The target is an ASCH domain-containing protein from Alphaproteobacteria, possibly a single domain of it.

Target sequence, whose residues are named without a prefix: MKSGKKDIELRLYDDKRKLIQIGDMIEFANFSDSRNTFCAEVVALHRAADFASLCQKIDCRRAGMESPEELIKVLAEFYPAERQKEFGVVGIEVKREE

Starting antibody Fv, with heavy (H:) and light (L:) chains each numbered sequentially: VH: EVKLEESGGGLVQPGGSMKLSCATSGFTFNDYAMDWVRQSPEKGLEWVAEIGNKANNYATYYAESVKGRFTISRDDSKRRVYLQMNTLRAEDTGIYYCTGGDYEDRYFDYWGQGTLVTVSA VL: DVVMTQTPLSLPVSLGNQASISCRSSQSFLNSNLEYLLHWYLQKPGQSPKLLIYKASDRASGVPDRFSGSGSGTDFTLKISRVEAEDLGVYFCSQPSGSTVTFGSGTKLEIK

Predicted structure:
């Protein structure tokens, strides 16, 4: 990311993601080696009904997207609209430990 | 049928060396990270060492208690894993299990029956 | 350095009753898919450990659905809804940390 680090992870707010707590540590893998990792702490959970609504709460560039239109389009390929309606969505804000 | 069979254990004096071997069959060996886990009454289950597969560049990892003394290796053509143990100590005594599992999330799908290593004067 | 604390150390239970086993870690860890890296194993008498639950709640192949894992943060629970005689043994939790893996001390399930 040219403007700094992506610091919001986007997911459905499904049963597993509903368990995530502020203070949890996430181990992120280097692309070239999945065990060459860095850790980041969960500092906020931004909930919304869908990704379109989430874009009203967060700057989509923090999630690695150039625009809300790009974010909605790209994430619909991974998370269909009916899945968003069923679970809702979450932007998981992290702070890098390193 | 998945099969992991450890061998090479036995009695050894402190300061001695021993090499464990693990023969595997019944699963796609090349897809798995391979580990050694030991068990003793005093310490319970204790992870010892891991070697990743070819996609992991055969990266190796060691518990601090064995680093510098133990060396894990694998032979993909023979579907075998080895543990070279040098400068053995009494606290290395235990049953040594060969395992196959997940490199990224570090859980162990398959376990052998274990081989007993006894380090005693 | 992750510390894993299991309670109770010994759990006597009557057949057909529910059993609950607790595992607490000193530090929570999630993978990049935001899944907790807490795993459960069962070691039956005279056998090697076998994977029971991985990533807090996913059952390993062949594990009956009377076994369930739950929890979040640093506190995790393994439940057996109706204990059967074949469930006798020692239950271990584990969690990776960096390059290492740490196991809990174990909970011995005793059938009354």
């Amino acid at each position: 990311m040219k403007s700094g680090k992506k610091d919001i992870e986007l997911r459905l707010y499904d049963d597993k993601r509903k368990l995530i707590q502020i203070g949890d540590m996430i181990e992120f893998a280097n692309f070239s080696d999945s065990r060459n990792t860095f850790c980041a702490e969960v500092v906020a959970l931004h909930r919304a009904a869908d990704f379109a609504s989430l874009c009203q709460k967060i700057d989509c560039r923090r999630a690695g997207m150039e625009s809300p239109e790009e974010l909605i389009k790209v994430l619909a390929e991974f998370y269909p609209a009916e899945r968003q309606k069923e679970f809702g969505v979450v932007g998981i804000e992290v702070k890098r430990e390193e | 049928e998945v099969k992991l069979e450890e061998s090479g254990g036995g009695l050894v004096q402190p300061g001695g060396s021993m090499k464990l071997s693990c023969a595997t069959s019944g699963f796609t060996f090349n897809d798995y990270a391979m580990d050694w886990v030991r068990q003793s009454p005093e310490k319970g289950l204790e992870w010892v060492a891991e070697i990743g597969n070819k996609a992991n560049n055969y990266a190796t990892y060691y518990a601090e208690s064995v680093k510098g003394r133990f060396t894990i290796s694998r032979d993909d053509s023979k579907r075998r894993v080895y543990l070279q143990m040098n400068t053995l100590r009494a606290e290395d005594t235990g049953i040594y299990y060969c395992t196959g599992g997940d490199y990224e999330d570090r859980y162990f799908d398959y376990w052998g029956q274990g081989t007993l290593v006894t380090v005693s004067a | 350095d992750v510390v894993m604390t299991q309670t109770p150390l010994s759990l006597p239970v009557s057949l057909g009753n529910q059993a609950s086993i607790s595992c607490r870690s000193s530090q929570s860890f999630l993978n990049s898919n935001l899944e907790y890296l807490l795993h459960w194993y069962l070691q039956k008498p005279g056998q090697s450990p076998k994977l029971l639950i991985y990533k807090a709640s996913d059952r390993a192949s062949g594990v009956p659905d009377r076994f369930s894992g739950s929890g979040s943060g640093t506190d995790f629970t393994l439940k057996i809804s109706r204990v059967e005689a074949e469930d006798l043994g020692v239950y271990f939790c584990s969690q990776p940390s960096g390059s290492t893996v740490t196991f809990g001390s174990g909970t011995k399930l005793e059938i009354k």

All structures and changes in binding described here are computed predictions, not laboratory measurements.

Q: Does predicted binding survive the swap of L:Tyr36 to Phe, in CDR-L1, intact?

A: No, it weakens. Phe still packs against Leu19 and Asp24, but without the hydroxyl it loses the hydrogen bonds to Asp24 and the Leu19 backbone, which probably explains the drop. The starting design remains the template, the best so far and the base for the next swap.

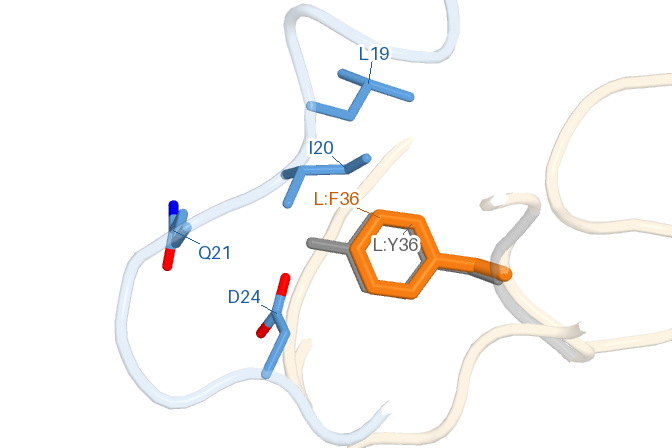
L:Tyr36 to Phe near Leu19, Ile20, Gln21 and Asp24, with the old side chain gray, the new one orange and target residues blue. These views use one predicted model apiece and draw its polar contacts as dashes; the text counts only contacts that most of the models share.

Q: Do L:Asn33 to Asp (CDR-L1) and L:Pro96 to Ala (CDR-L3) render the binder less effective in the prediction?

A: No, more effective. L:Asp33 keeps the backbone hydrogen bond to Arg17, and L:96 has no steady target contact either way. L:Gln27 gains a hydrogen bond to the Gly23 backbone, but the contacts point to neither swap as the cause. This design becomes the template.

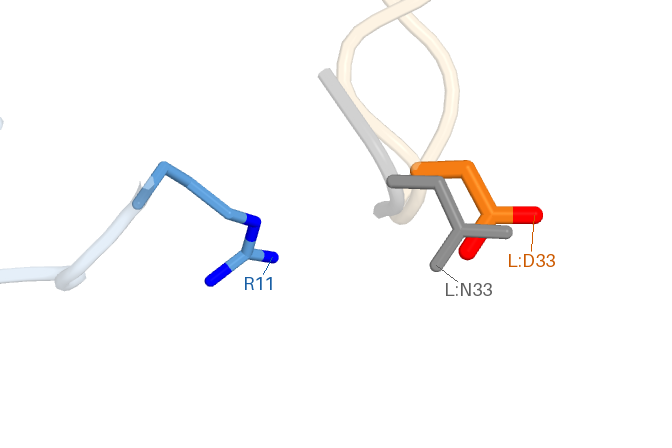
L:Asn33 to Asp, with Arg11.

Q: Would H:Asp105 to Thr (CDR-H3), with L:Phe29 to Lys and L:Asp33 to Asn (CDR-L1), be a predicted gain or loss?

A: A loss. L:Lys29 forms a salt bridge with Glu27 but gives up the ring's packing on Met25 and Cys39, while H:Arg106 loses its own bridge to Glu27. That may be a poor trade, though the other swaps, whose own contacts are unchanged, could contribute. The template stays.

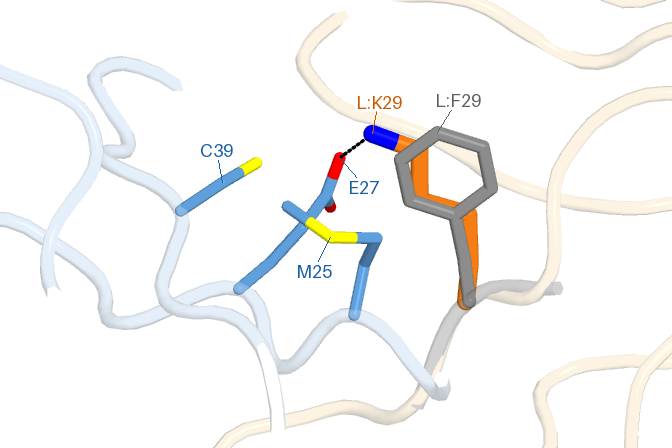
L:Phe29 to Lys, with Met25, Glu27 and Cys39.

Q: I'm curious: do L:Leu30 to Asn and L:Leu37 to Ile, both in CDR-L1, leave the modelled target bound more firmly than the template does?

A: No, less firmly. L:Asn30 keeps the backbone pairing with Met25 and Glu27 and still touches Ile26, but loses Ile20 and Asp24. A polar amide likely suits this partly hydrophobic patch less well. L:37 only grazes Glu27 in either form. Neither swap is kept.

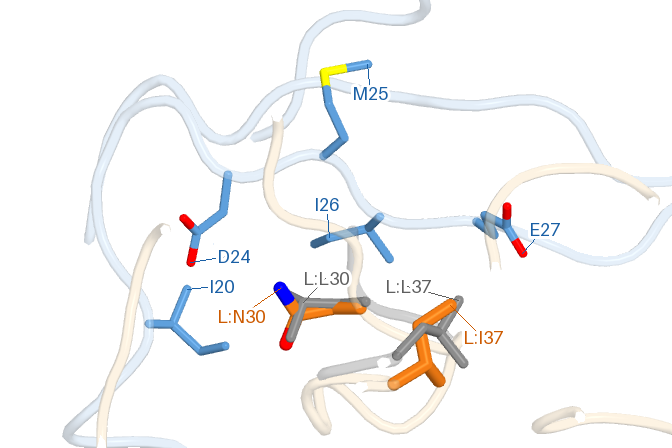
L:Leu30 to Asn and L:Leu37 to Ile, with Ile20 and the stretch from Asp24 to Glu27.

Q: Does modelled binding come through L:Asn31 to Ile, in CDR-L1, intact?

A: No, it weakens sharply, and no reliable bound arrangement emerges. L:Asn31 only brushes Ile26 and Glu27, so its contacts don't explain this. It may shape the loop in a way that branched, nonpolar Ile cannot. The template stays.

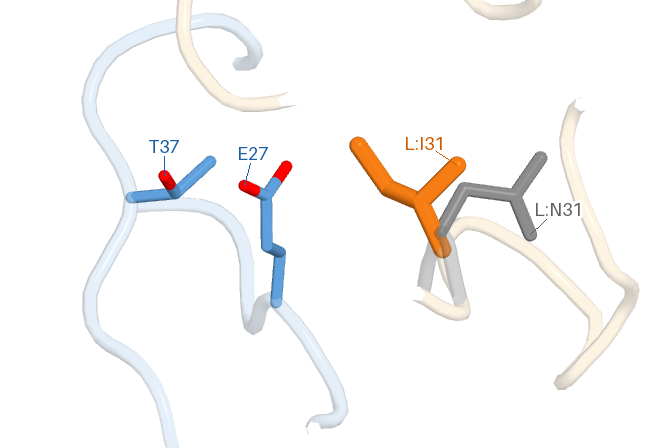
L:Asn31 to Ile, with Glu27 and Thr37.

Q: Are H:Asn30 to Ser (CDR-H1), H:Asp105 to Thr and L:Asp33 to Asn expected to make the binder less effective?

A: Yes, less effective. Neither heavy-chain position contacts the target steadily, and L:33 keeps its backbone bond to Arg17, so the contacts offer no explanation. Both designs that remove these two aspartates fare worse, without showing whether either is responsible. The swaps are dropped.

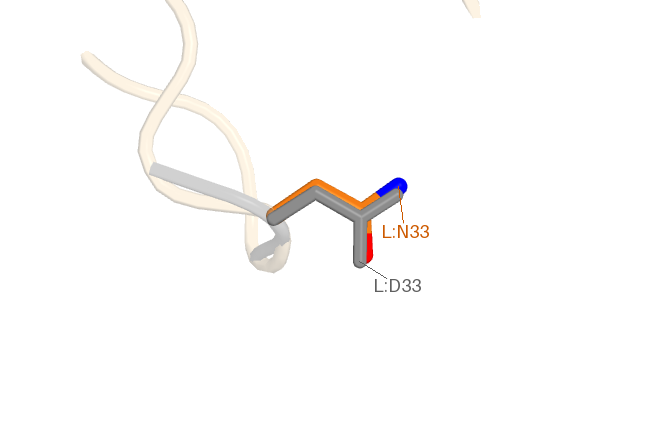
L:Asp33 to Asn, with no target residue close enough to draw.

Q: Would H:Glu104 to Thr (CDR-H3) with L:Tyr36 to Trp be a gain or a loss for predicted binding?

A: A loss. H:Thr104 keeps the hydrogen bond to Ser34 and adds packing there. L:Trp36 rests on Asp24 but, like Phe, lacks Tyr's hydrogen bonds, which makes it the likelier cause. The salt bridge from L:Glu35 to Lys16 also goes. The template is unchanged.

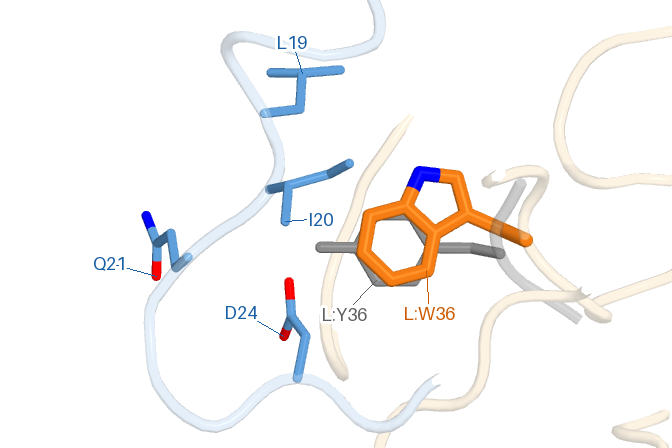
L:Tyr36 to Trp, with Leu19, Ile20, Gln21 and Asp24.

Q: I'd appreciate your insight: with H:Tyr103 to Gln (CDR-H3) and L:Gln27 to Ile (CDR-L1), is the target predicted to be held more firmly?

A: No, less firmly. H:Tyr103 packs on Arg35 and hydrogen-bonds to it through the backbone, whereas Gln hardly reaches it. L:Ile27 loses the bond to Gly23 and most of the contact with Met25. Either loss could matter, and neither swap is kept.

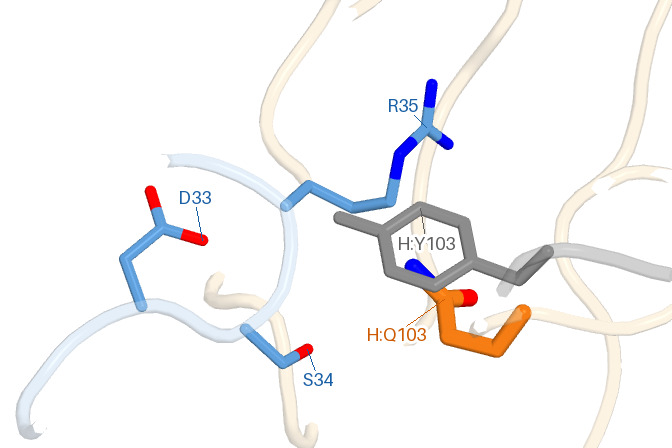
H:Tyr103 to Gln, with Asp33, Ser34 and Arg35.

Q: Does predicted binding survive H:Glu50 to Leu (CDR-H2), L:Gln27 to Arg and L:Gly98 to Thr (CDR-L3) intact?

A: No, it weakens. Uncharged H:Leu50 cannot keep the salt bridge to Arg35, and H:Tyr61 and H:Tyr103 let go of that residue too. L:Arg27 loses Gly23 and Met25. These losses seem to outweigh the extra hydrogen bond from L:Thr98 to Glu27. The template stays.

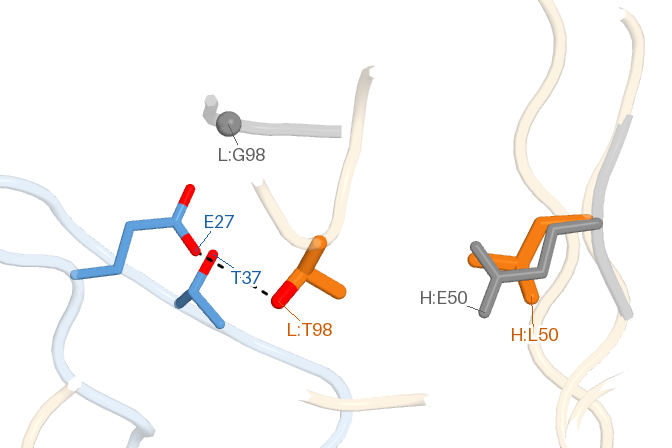
L:Gly98 to Thr and H:Glu50 to Leu, with Glu27 and Thr37 and the old binder laid onto the new pose.

Q: Does L:Phe29 to Arg render the binder less effective in the model?

A: No, more effective. Arg gives up Cys39 but keeps the packing on Met25 and Glu27 and adds a salt bridge to Glu27. Lys made that bridge too but lost Met25, so Arg's advantage may lie in combining charge with reach. This design is the new template.

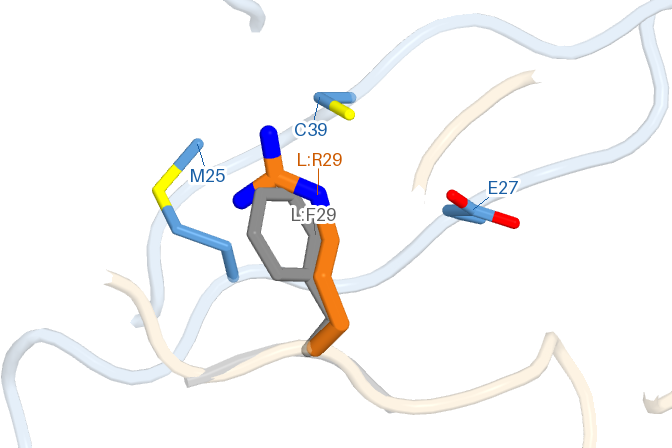
L:Phe29 to Arg, with Met25, Glu27 and Cys39.

Q: Would L:Arg29 to Lys with L:Leu30 to Phe be a computed gain or loss?

A: A large loss. L:Lys29 keeps only the packing on Glu27. L:Phe30 reaches Phe28 but loses Asp24 and the backbone pairing with Met25, and L:Ser28 also releases Asp24. The bulky ring may push the loop off the target's strand, though the swaps cannot be separated. Both are dropped.

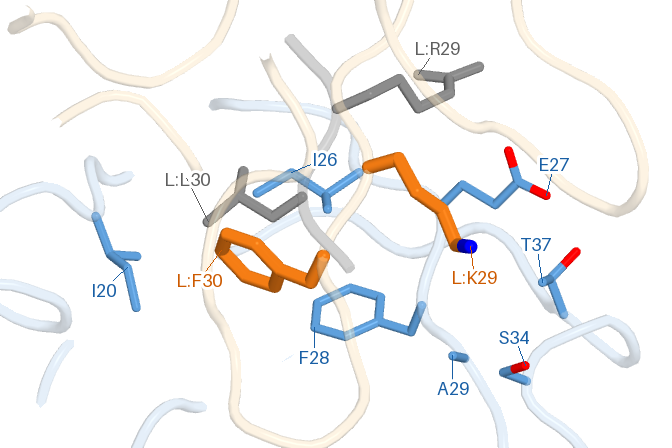
L:Leu30 to Phe and L:Arg29 to Lys, with target residues including Ile20, Ile26, Glu27 and Phe28.

Q: I'm curious whether H:Asp35 to Tyr (CDR-H1), L:Leu34 to Gly (CDR-L1) and L:Gly98 to Leu leave the modelled target more firmly bound.

A: Yes, more firmly. L:Leu98 keeps the backbone bond to Glu27 and adds packing on Glu27, Thr37, Phe38 and Cys39, a surface Gly has no side chain to cover. L:Gly34 surrenders Leu's packing on Arg11, Arg17, Ile20 and Ile26, while neighboring L:Asp33 gains a salt bridge to Arg11, perhaps because it has more room. L:Arg29 now packs on Cys39 in place of its earlier contacts, and H:35 has no steady contact in either form. No swap can take sole credit, and all three enter the template.

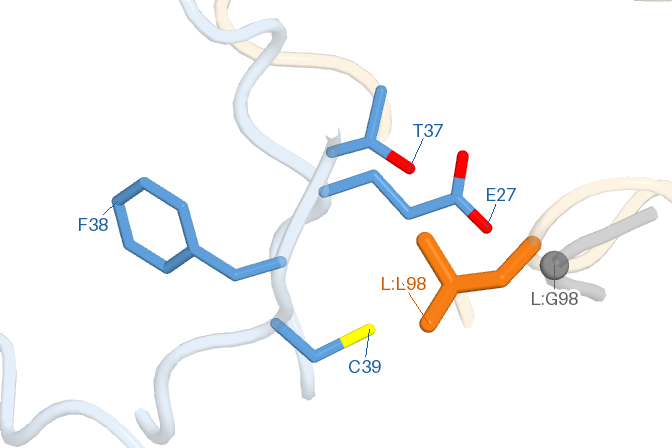
L:Gly98 to Leu, with Glu27, Thr37, Phe38 and Cys39.

Q: Does predicted binding withstand L:Ser28 to Glu, L:Arg29 to Lys and L:Leu30 to Arg, all in CDR-L1?

A: No, it falls steeply, and the model finds no convincing complex. In the template, L:Ser28 hydrogen-bonds to Asp24 and L:Leu30 packs on Ile20 and Ile26. Placing an acid beside Asp24 and a charge against those isoleucines plausibly disrupts both sites. The template stays.

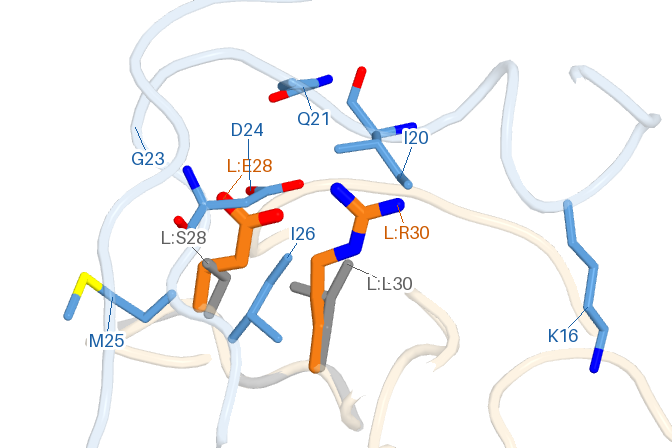
L:Leu30 to Arg and L:Ser28 to Glu, laid onto the earlier design's pose, with target residues including Ile20, Asp24 and Ile26.

Q: Do L:Leu30 to Ile and L:Asp33 to Asn make the binder less effective in the prediction?

A: Yes, less effective. L:Ile30 keeps the backbone pairing and both isoleucine contacts but loses Asp24. Neutral L:Asn33 gives up the salt bridge to Arg11. Side-chain shape and charge may both count, and neither swap is kept.

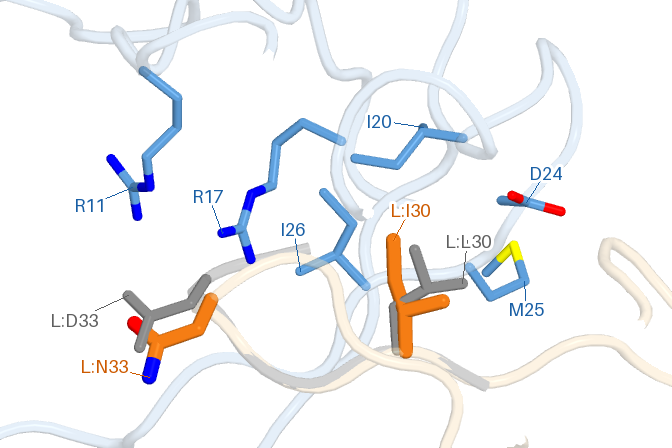
L:Leu30 to Ile and L:Asp33 to Asn, with target residues including Arg11, Arg17, Ile20, Asp24 and Ile26.

Q: Would L:Leu37 to Met be a gain or a loss for modelled binding?

A: A loss. Met packs on Glu27, which Leu only grazes, but L:Leu98 loses its contact with Phe38. The longer side chain may disturb a more useful contact than the one it adds. The template keeps Leu.

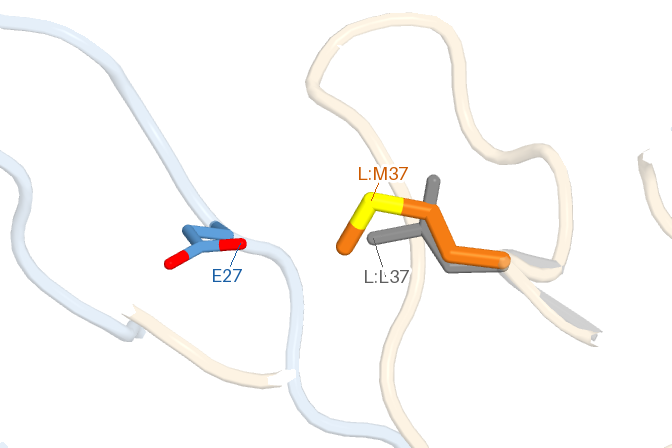
L:Leu37 to Met, with Glu27.

Q: I'm curious: do L:Ser28 to Ile and L:Lys55 to Asp (CDR-L2) give a firmer predicted hold on the target?

A: No, a looser one. L:Ile28 has no hydroxyl and loses the hydrogen bonds to Asp24 and the Met25 backbone. L:Ser32 also unpairs from Glu27, and L:Leu98 leaves Phe38. A new backbone bond between L:Asp55 and Lys16 and a salt bridge between L:Glu35 and Arg17 apparently do not compensate. The template stays.

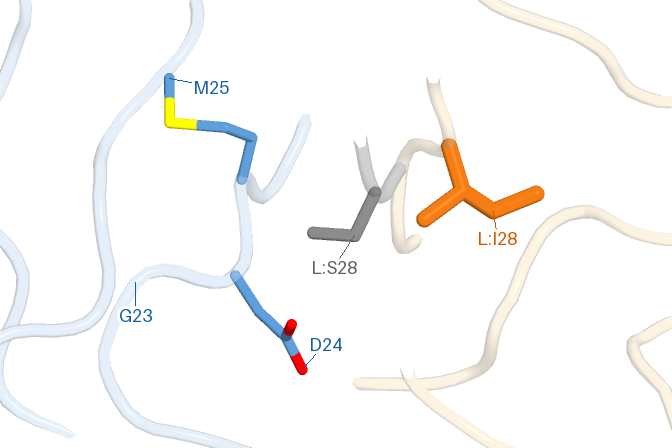
L:Ser28 to Ile, with Gly23, Asp24 and Met25.

Q: Does computed binding survive H:Arg106 to Tyr, in CDR-H3, intact?

A: No, it weakens. Tyr keeps the packing on Arg35 and replaces a close approach of positive charges with a hydrogen bond. That looks favorable, so the contacts don't account for the result. The template keeps Arg.

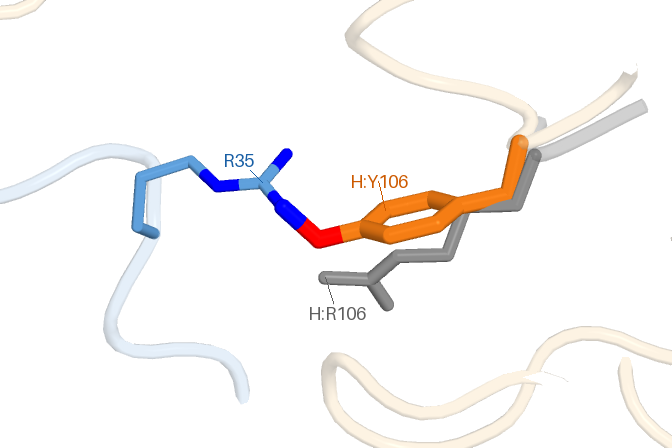
H:Arg106 to Tyr, with Arg35.

Q: Are H:Tyr103 to Gly, with L:Ser32 to Pro and L:Tyr36 to Thr in CDR-L1, predicted to render the binder less effective?

A: Yes, far less effective. H:Gly103 loses Ser34 and Arg35, and short L:Thr36 loses Leu19 and Asp24. L:Pro32 keeps its contacts with Arg11 and Phe28 but, having no backbone NH, no longer pairs with Glu27. Each loss probably contributes, and the template stays.

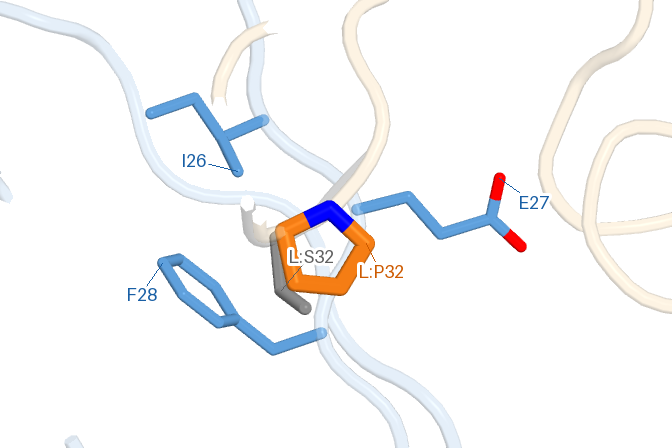
L:Ser32 to Pro, with Ile26, Glu27 and Phe28.

The best design overall carries H:Asp35 to Tyr, L:Phe29 to Arg, L:Asn33 to Asp, L:Leu34 to Gly, L:Pro96 to Ala and L:Gly98 to Leu. It is predicted to bind far better than the start, with a confidently modelled interface.

Final sequence: VH: EVKLEESGGGLVQPGGSMKLSCATSGFTFNDYAMYWVRQSPEKGLEWVAEIGNKANNYATYYAESVKGRFTISRDDSKRRVYLQMNTLRAEDTGIYYCTGGDYEDRYFDYWGQGTLVTVSA VL: DVVMTQTPLSLPVSLGNQASISCRSSQSRLNSDGEYLLHWYLQKPGQSPKLLIYKASDRASGVPDRFSGSGSGTDFTLKISRVEAEDLGVYFCSQASLSTVTFGSGTKLEIK

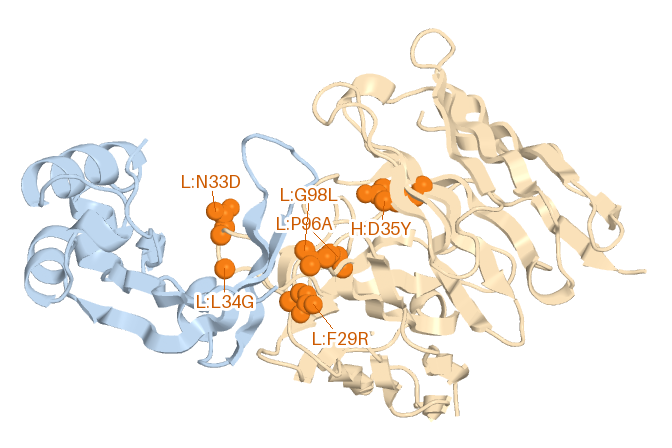
The final complex, with the target pale blue, the binder pale orange and side chains that differ from the start as orange spheres.

The predictions favor a CDR-L1 that pairs with the target's strand at Met25 and Glu27, through the backbones of L:30 and L:32. Around this they favor a small hydrogen-bonding Ser at L:28 for Asp24, Arg at L:29, Leu at L:30 for Ile20 and Ile26, Asn at L:31, and Tyr at L:36 with its hydroxyl serving Leu19 and Asp24. Acidic side chains at L:33, L:35 and L:58 meet the basic Arg11 and Lys16. Leu at L:98 covers Thr37 to Cys39, although its benefit is seen only alongside L:Gly34 and H:Tyr35. On the heavy chain, H:Tyr61, H:Tyr103 and H:Arg106 gather around Arg35.

The clearest things to avoid, each tested alone, are Ile at L:31, removing the hydroxyl at L:36, Met at L:37 and Tyr at H:106. Combined swaps also argue against polar, charged or reshaped side chains at L:30, Glu or Ile at L:28, Pro at L:32 and losing the ring at H:103. Above all, the predictions favor new contacts that leave the strand pairing and its neighboring packing in place.